# Covering a helical face of an aryl carrier domain

The surface in question is a patch of short helices on an aryl carrier domain from Corynebacterium. Exposed isoleucine and leucine side chains lie there among serine, asparagine and glutamate, and a helical minibinder of 77 residues rests across them. All the structures and binding changes described here come from computation, not from measurement.

Target sequence: MTYQQSIILHFLSDLFDDEVQPGDNFIDLGGNSITALALEEQLAQKGIQVSINEILSEPIGEWGKRDA

Starting binder: SPTTMEQIIDKVADIAVRGKLDDLTIKLKELAKAYAAGDSRRFLSILEEVVREFPDQISQEDLEALKSLLEKLKKEV

In silico complex, binder last:
């Protein structure tokens, strides 16, 4: 688990007020497209590049693996 | 329950992600910005562009769903 992934999981655990695991899917946790778009922007403000495609379709532990 | 605009955003996001349609993702972000600004006329204009510009990249079922939501939104604004 990278430092970035730990930051993402902590942020999401606060957002959902629940323990979030790398195998979870954002939509299955109760996210939706509007909250996903807001999340993409919030993560970008923290310097974390995760695309809307990743947020909506990839398990959380896979987010950001395509960044430089 | 979600508003018509929220249903549209959710539907466009589903289409763009499943189809890996990068150009549609750009339109999705424009829709979200118009929604957040409360700009219904801009939102309608962008959705009309989606329906007009992506018909061959979207399944007939999804295109009909978007057209139905577009007509519903027109009645509300």

From the binder's first helix, E6 and I9 lean on target I34, D10 forms a hydrogen bond with target S33, and V17 lies against target N53 and L56. From its second helix, L28 meets target L37, K29 makes a salt bridge with target E40, and Y35 also touches target I34. Every trial alters the running best, initially this starting design, and is compared with it. Replacements always refer to binder residues.

## Contacts along the binder's first two helices

What does V17->I/L28->V do to complex formation with the target? Complex formation is predicted to be strongly disfavoured. V17 lies against target N53 and L56 and L28 against target L37, but the variant has no reliable placement. Both positions stay hydrophobic, so shape is the likely problem, though either replacement could be responsible.

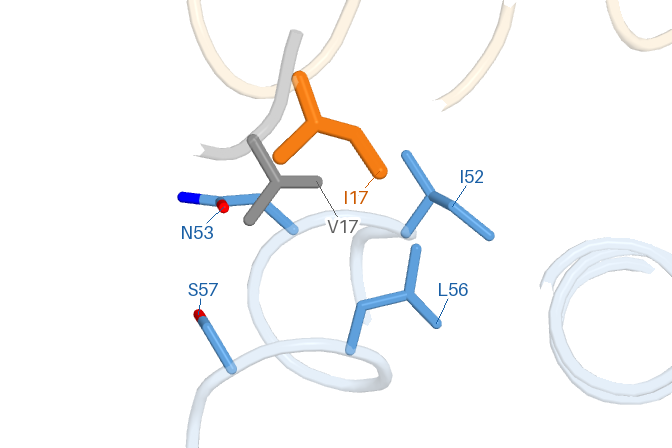
V17->I beside target I52, N53, L56 and S57, with the old side chain gray, the new one orange and target residues blue. Here and below, any dashes link polar atoms that lie close in one sampled model; the text goes by what most predictions agree on, which may be fewer bonds.

How would E6->K/D10->E change the interaction with the target? It is predicted to weaken it greatly. Neither the contact of E6 with target I34 nor the hydrogen bond from D10 to target S33 can be confirmed afterwards. One replacement reverses a charge and the other lengthens a hydrogen-bonding side chain, and their effects cannot be separated.

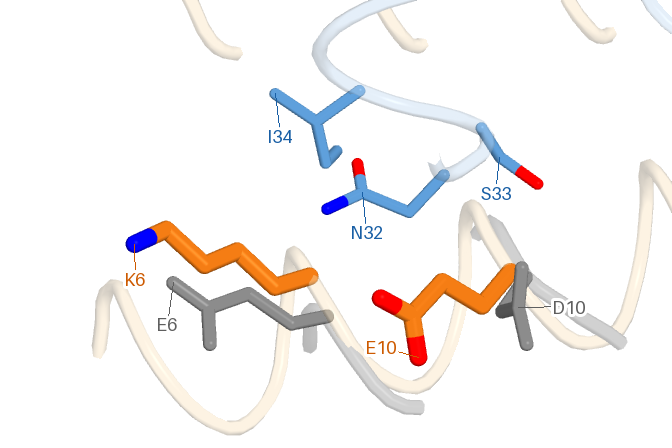
E6->K/D10->E near target N32, S33 and I34.

Is the K33->R variant expected to keep, gain or lose binding? It is expected to keep about the same binding. Neither lysine nor arginine at this second-helix position makes a lasting contact with the target, and the positive charge is preserved. The running best stays as it is.

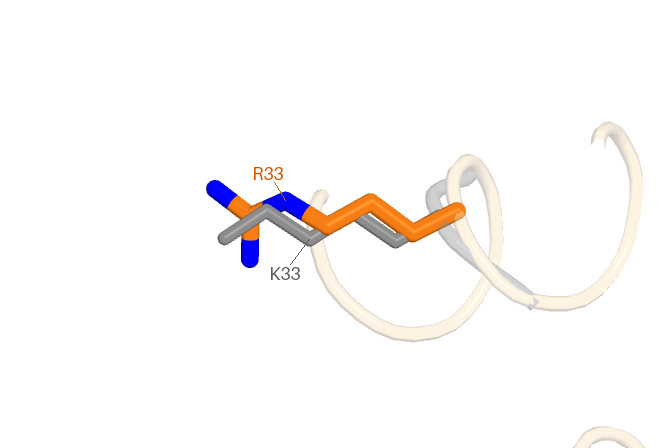
K33->R, with no target residue close enough to be drawn.

True or false: T25->W would cost the binder some of its binding? True, and the predicted loss is large. T25, on the second helix, only grazes target I52, and with tryptophan the binder finds no convincing position. A light contact need not mean spare room, and the bulky indole probably does not fit.

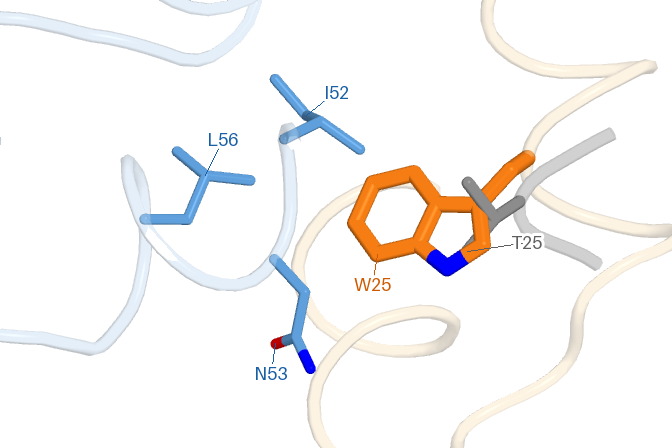
T25->W beside target I52, N53 and L56.

What effect does V17->T have on complex formation? It is predicted to leave it essentially unaffected. Threonine, similar to valine in shape, still rests on target N53 and adds a hydrogen bond to it involving the backbone, while the contact with target L56 goes. The gain and loss may offset each other, and the replacement is not carried forward.

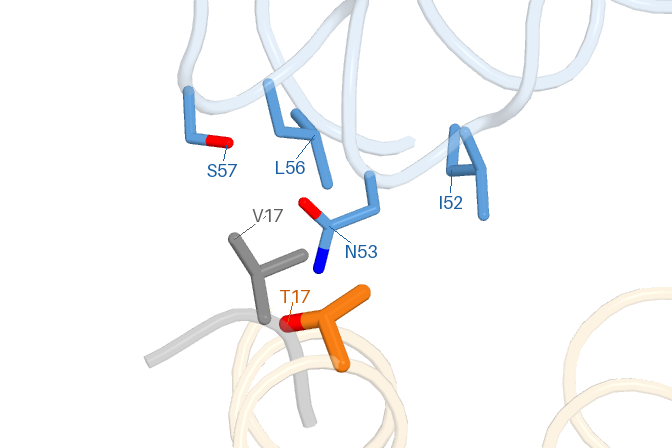
V17->T among target I52, N53, L56 and S57.

How would A32->V alter the interaction? It would weaken it, according to the prediction. A32, on the second helix, just brushes target L37, and the valine variant cannot be placed with confidence. Valine branches right beside the backbone, which suits helices poorly and may add bulk in an awkward direction.

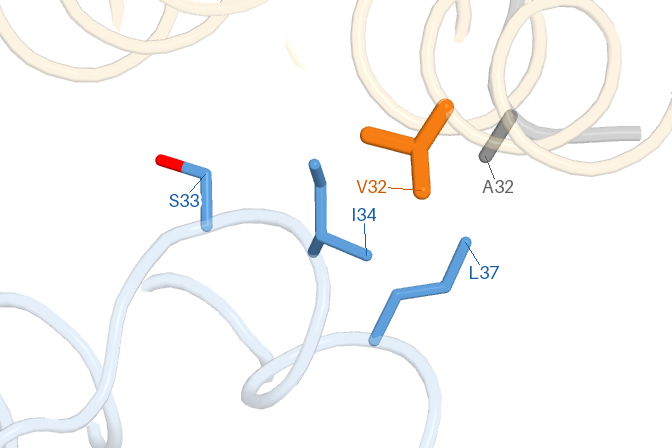
A32->V near target S33, I34 and L37.

## Around target S33, I34 and L37

Should the E6->Y variant keep, gain or lose binding? It is predicted to lose binding. Glutamate can lay its flexible stem on target I34 while leaving its charge in water. A rigid ring may be unable to copy that arrangement, although the variant's position is too uncertain to show this.

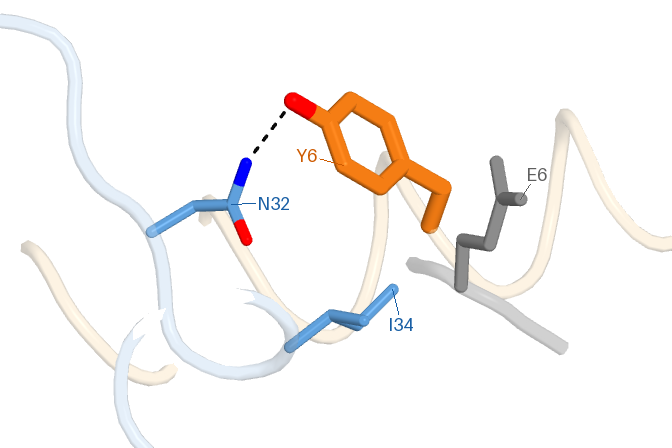
E6->Y near target N32 and I34.

True or false: E6->G/I9->W would cost the binder some of its grip? True, with a large loss predicted. Both original residues rest on target I34, and the variant has no dependable fit. Glycine removes a side chain and tends to loosen a helix, while tryptophan may crowd the target. Either could do the damage.

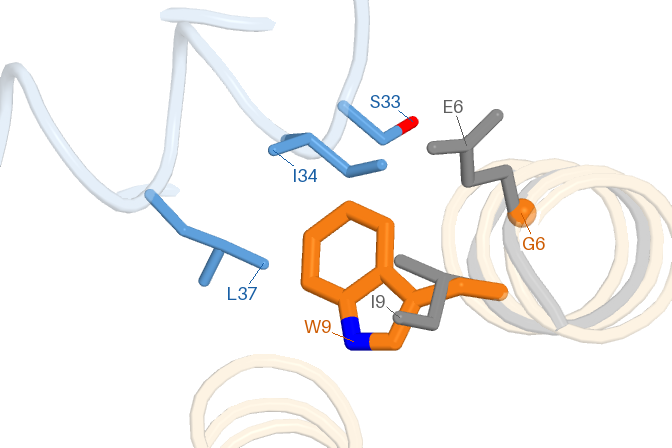
E6->G/I9->W laid onto the earlier design's pose, with target S33, I34 and L37.

What does A13->K mean for complex formation? It is predicted to be heavily disfavoured. A13, on the first helix, lightly touches target S33 and L56, and with lysine no clear binding arrangement emerges. The space probably suits a methyl group far better than a long chain whose charge needs water.

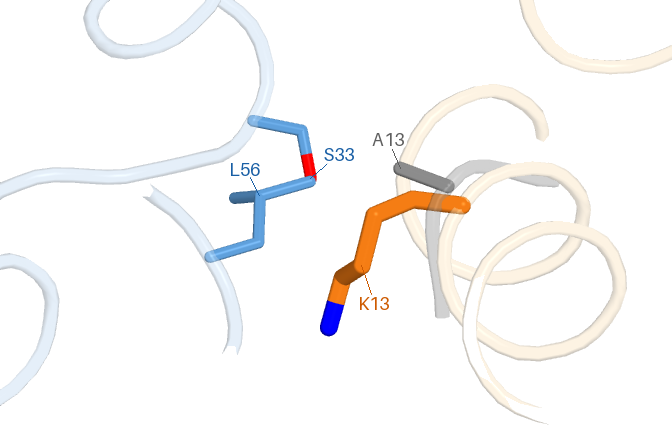
A13->K beside target S33 and L56.

How would A13->K/Y35->E change the interaction? It is expected to weaken it greatly. Besides putting lysine by target S33 and L56, this swaps the ring that covers target I34 for a carboxylate, and the placement is again uncertain. Since A13->K is so costly alone, the trial says little about Y35.

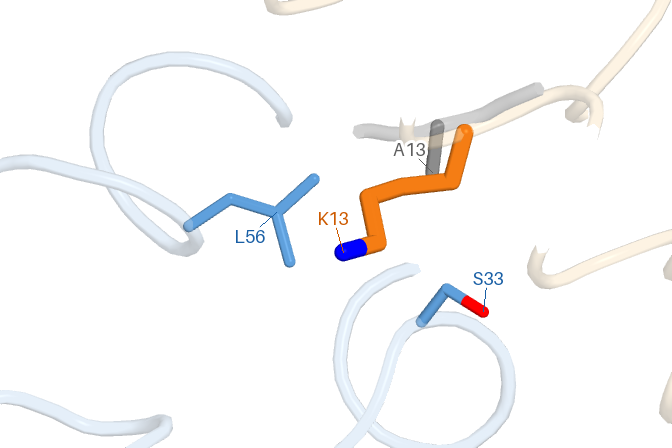
The A13->K replacement of this pair, with target S33 and L56.

Is A13->E/L28->D expected to keep, gain or lose binding? It is expected to lose a great deal. A13's light touch on target S33 and L56 and L28's contact with target L37 give way to an unresolved interface. Burying carboxylates against leucines is generally costly, though neither replacement is tested alone.

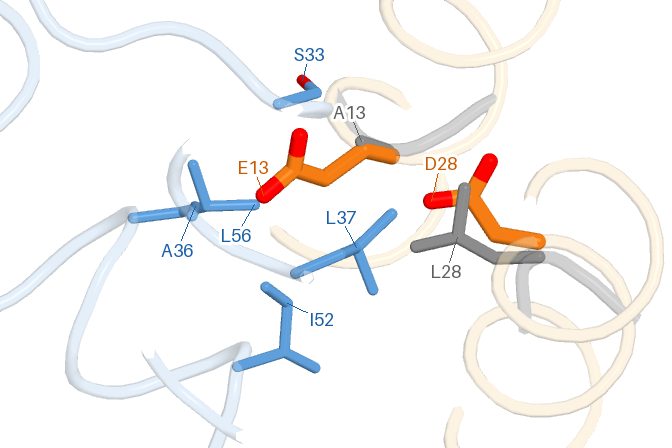
A13->E/L28->D laid onto the earlier design's pose, with target S33, A36, L37, I52 and L56.

True or false: L28->W would cost the binder some of its binding? True, the modelled binding falls sharply. Leucine nestles against target L37, whereas tryptophan leaves the binder without a trustworthy position. Hydrophobic character is evidently not enough here, and the site seems to be sized for leucine.

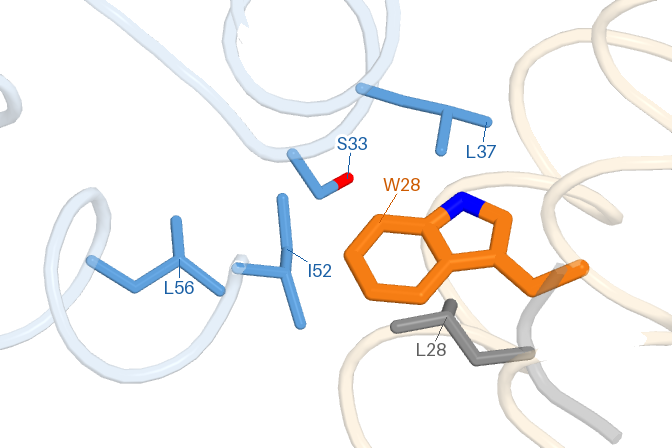
L28->W among target S33, L37, I52 and L56.

## Polar contacts at target E40 and S33

What does E6->Y/K29->D do to complex formation? It is predicted to be strongly disfavoured. Originally E6 touches target I34 and K29 pairs with target E40, but the variant's contacts cannot be determined. The loss is larger than with E6->Y alone, suggesting that aspartate adds harm, plausibly by facing a like charge.

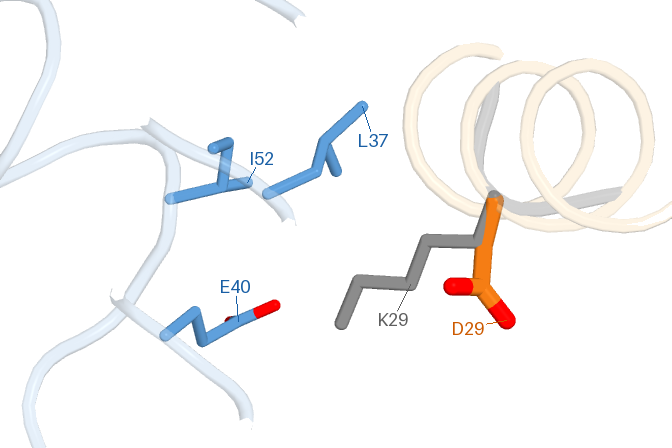
The K29->D replacement laid onto the earlier design's pose, with target L37, E40 and I52.

How would D10->R/L28->K change the interaction? It is predicted to weaken it severely, leaving no credible placement. Arginine displaces the short hydrogen-bond partner of target S33, and lysine brings a charge to the hydrophobic contact with target L37. Both are plausible causes.

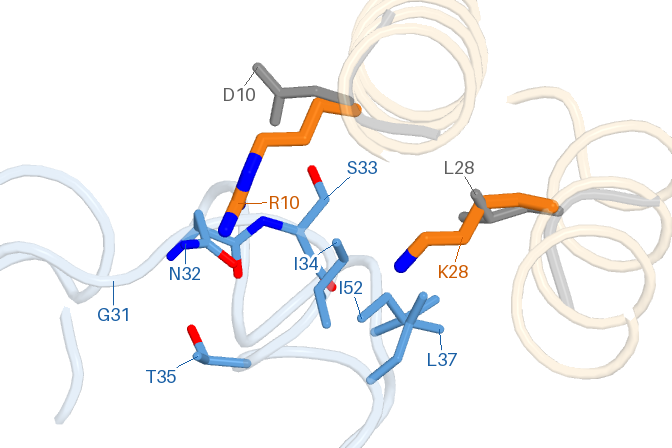
D10->R/L28->K laid onto the earlier design's pose, with nearby target residues including S33, I34, L37 and I52.

Would the K29->E variant keep, gain or lose binding? It is predicted to lose binding. Lysine forms a salt bridge with target E40, which glutamate cannot do, and the variant settles into no definite position. Turning attraction into repulsion is the natural explanation.

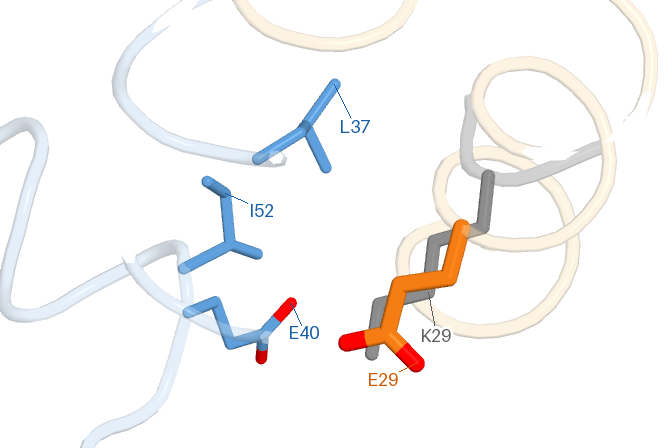
K29->E near target L37, E40 and I52.

True or false: K29->F would cost the binder some of its hold? True, and by a wide margin in the prediction. Phenylalanine offers target E40 no charge in place of lysine's, and no firm placement results. Why it fares worse than glutamate is not clear from the contacts, though the ring's bulk may matter.

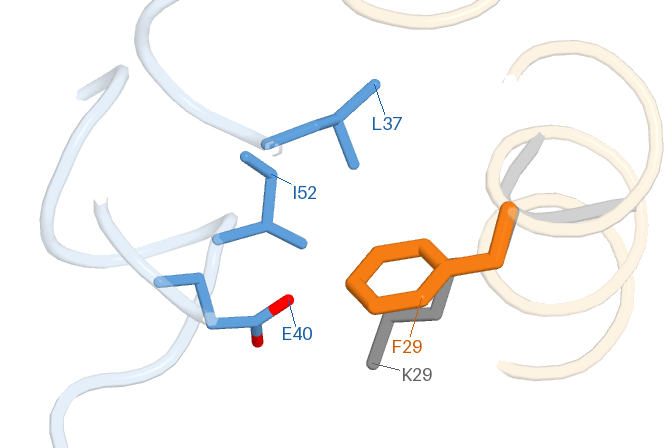
K29->F laid onto the earlier design's pose, with target L37, E40 and I52.

What effect does D10->L have on complex formation? It is predicted to be strongly disfavoured. Leucine branches like aspartate but cannot accept a hydrogen bond from target S33, and the variant's position is uncertain. This single replacement suggests that the polar contact matters.

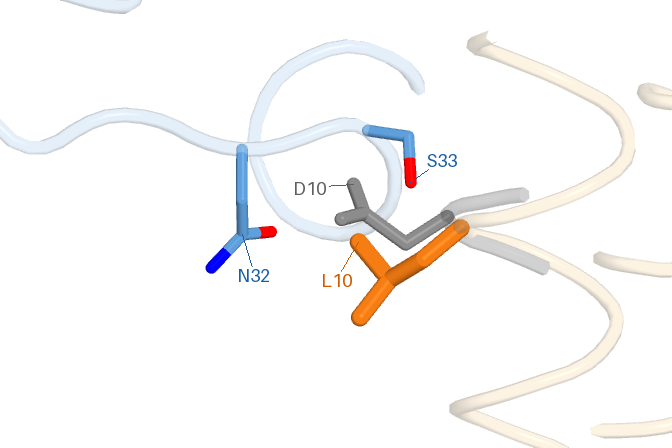
D10->L near target N32 and S33.

## The second helix against target L37 to E41

How would A32->F change the interaction? It is predicted to strengthen it greatly. Where alanine only brushes target L37, phenylalanine lies against both L37 and A38, although binder V17 loses its contact with target L56. Unlike valine, phenylalanine is unbranched beside the backbone and carries its bulk farther out, which probably lets it cover hydrophobic surface that valine cannot reach. This variant becomes the running best.

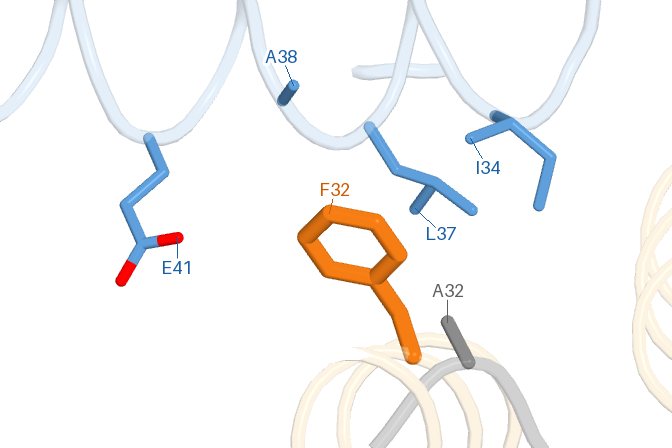
A32->F beside target I34, L37, A38 and E41.

With F32 in place, is K29->R/L47->F expected to keep, gain or lose binding? It is expected to gain binding. Arginine preserves the salt bridge with target E40 and also lies against that residue. Position 47, on the third helix, has no lasting target contact as either leucine or phenylalanine. The closer contact of arginine is a tempting explanation, but F47 could act through the binder's fold, so neither earns the credit alone. Both are carried forward.

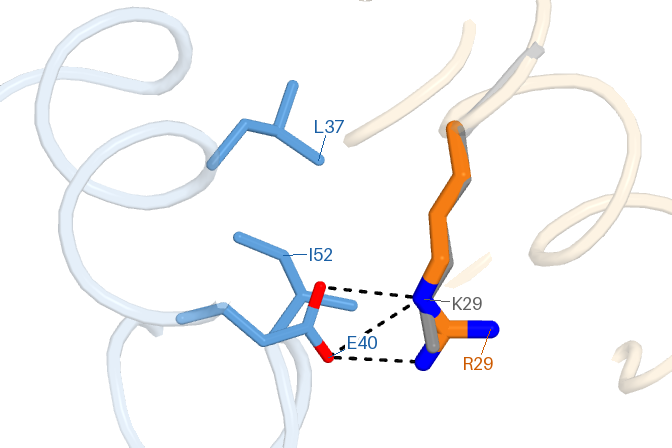
The K29->R replacement near target L37, E40 and I52.

## What this target asks of a binder

The best design overall carries K29->R/A32->F/L47->F. It is predicted to bind far better than the starting design, and its interface is modelled with confidence.

Final binder: SPTTMEQIIDKVADIAVRGKLDDLTIKLRELFKAYAAGDSRRFLSIFEEVVREFPDQISQEDLEALKSLLEKLKKEV

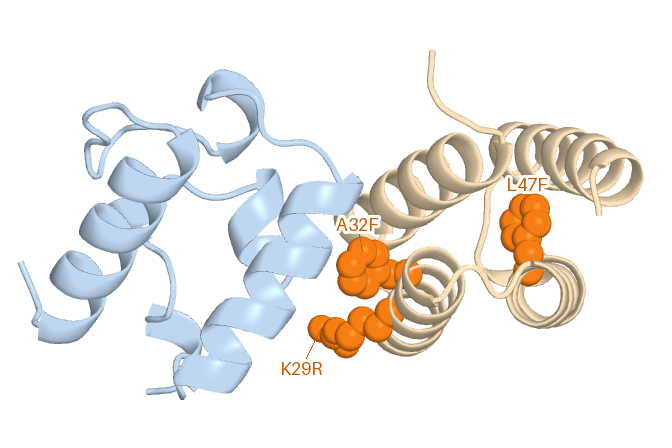
The whole final complex, with the target pale blue, the binder pale orange and the side chains that differ from the start as orange spheres.

The predictions favour a well-fitted cover for the target's exposed hydrophobic residues. Binder E6, I9 and Y35 surround target I34, though I9 and Y35 are never tested alone. Leucine at binder position 28 suits target L37, and phenylalanine at 32 extends the cover to target A38, giving the only gain traceable to a single replacement.

They also favour matched polar partners: aspartate at binder position 10 for target S33, and a long positive side chain at 29, arginine in the best design, for target E40. At binder position 17, beside target N53, valine and threonine serve about equally.

The predictions argue against tryptophan at binder positions 25 and 28, lysine in place of the small A13, valine at 32, tyrosine at 6, leucine at 10, and an acid or phenylalanine at 29. Extra bulk appears to help only where its shape suits the target surface within reach.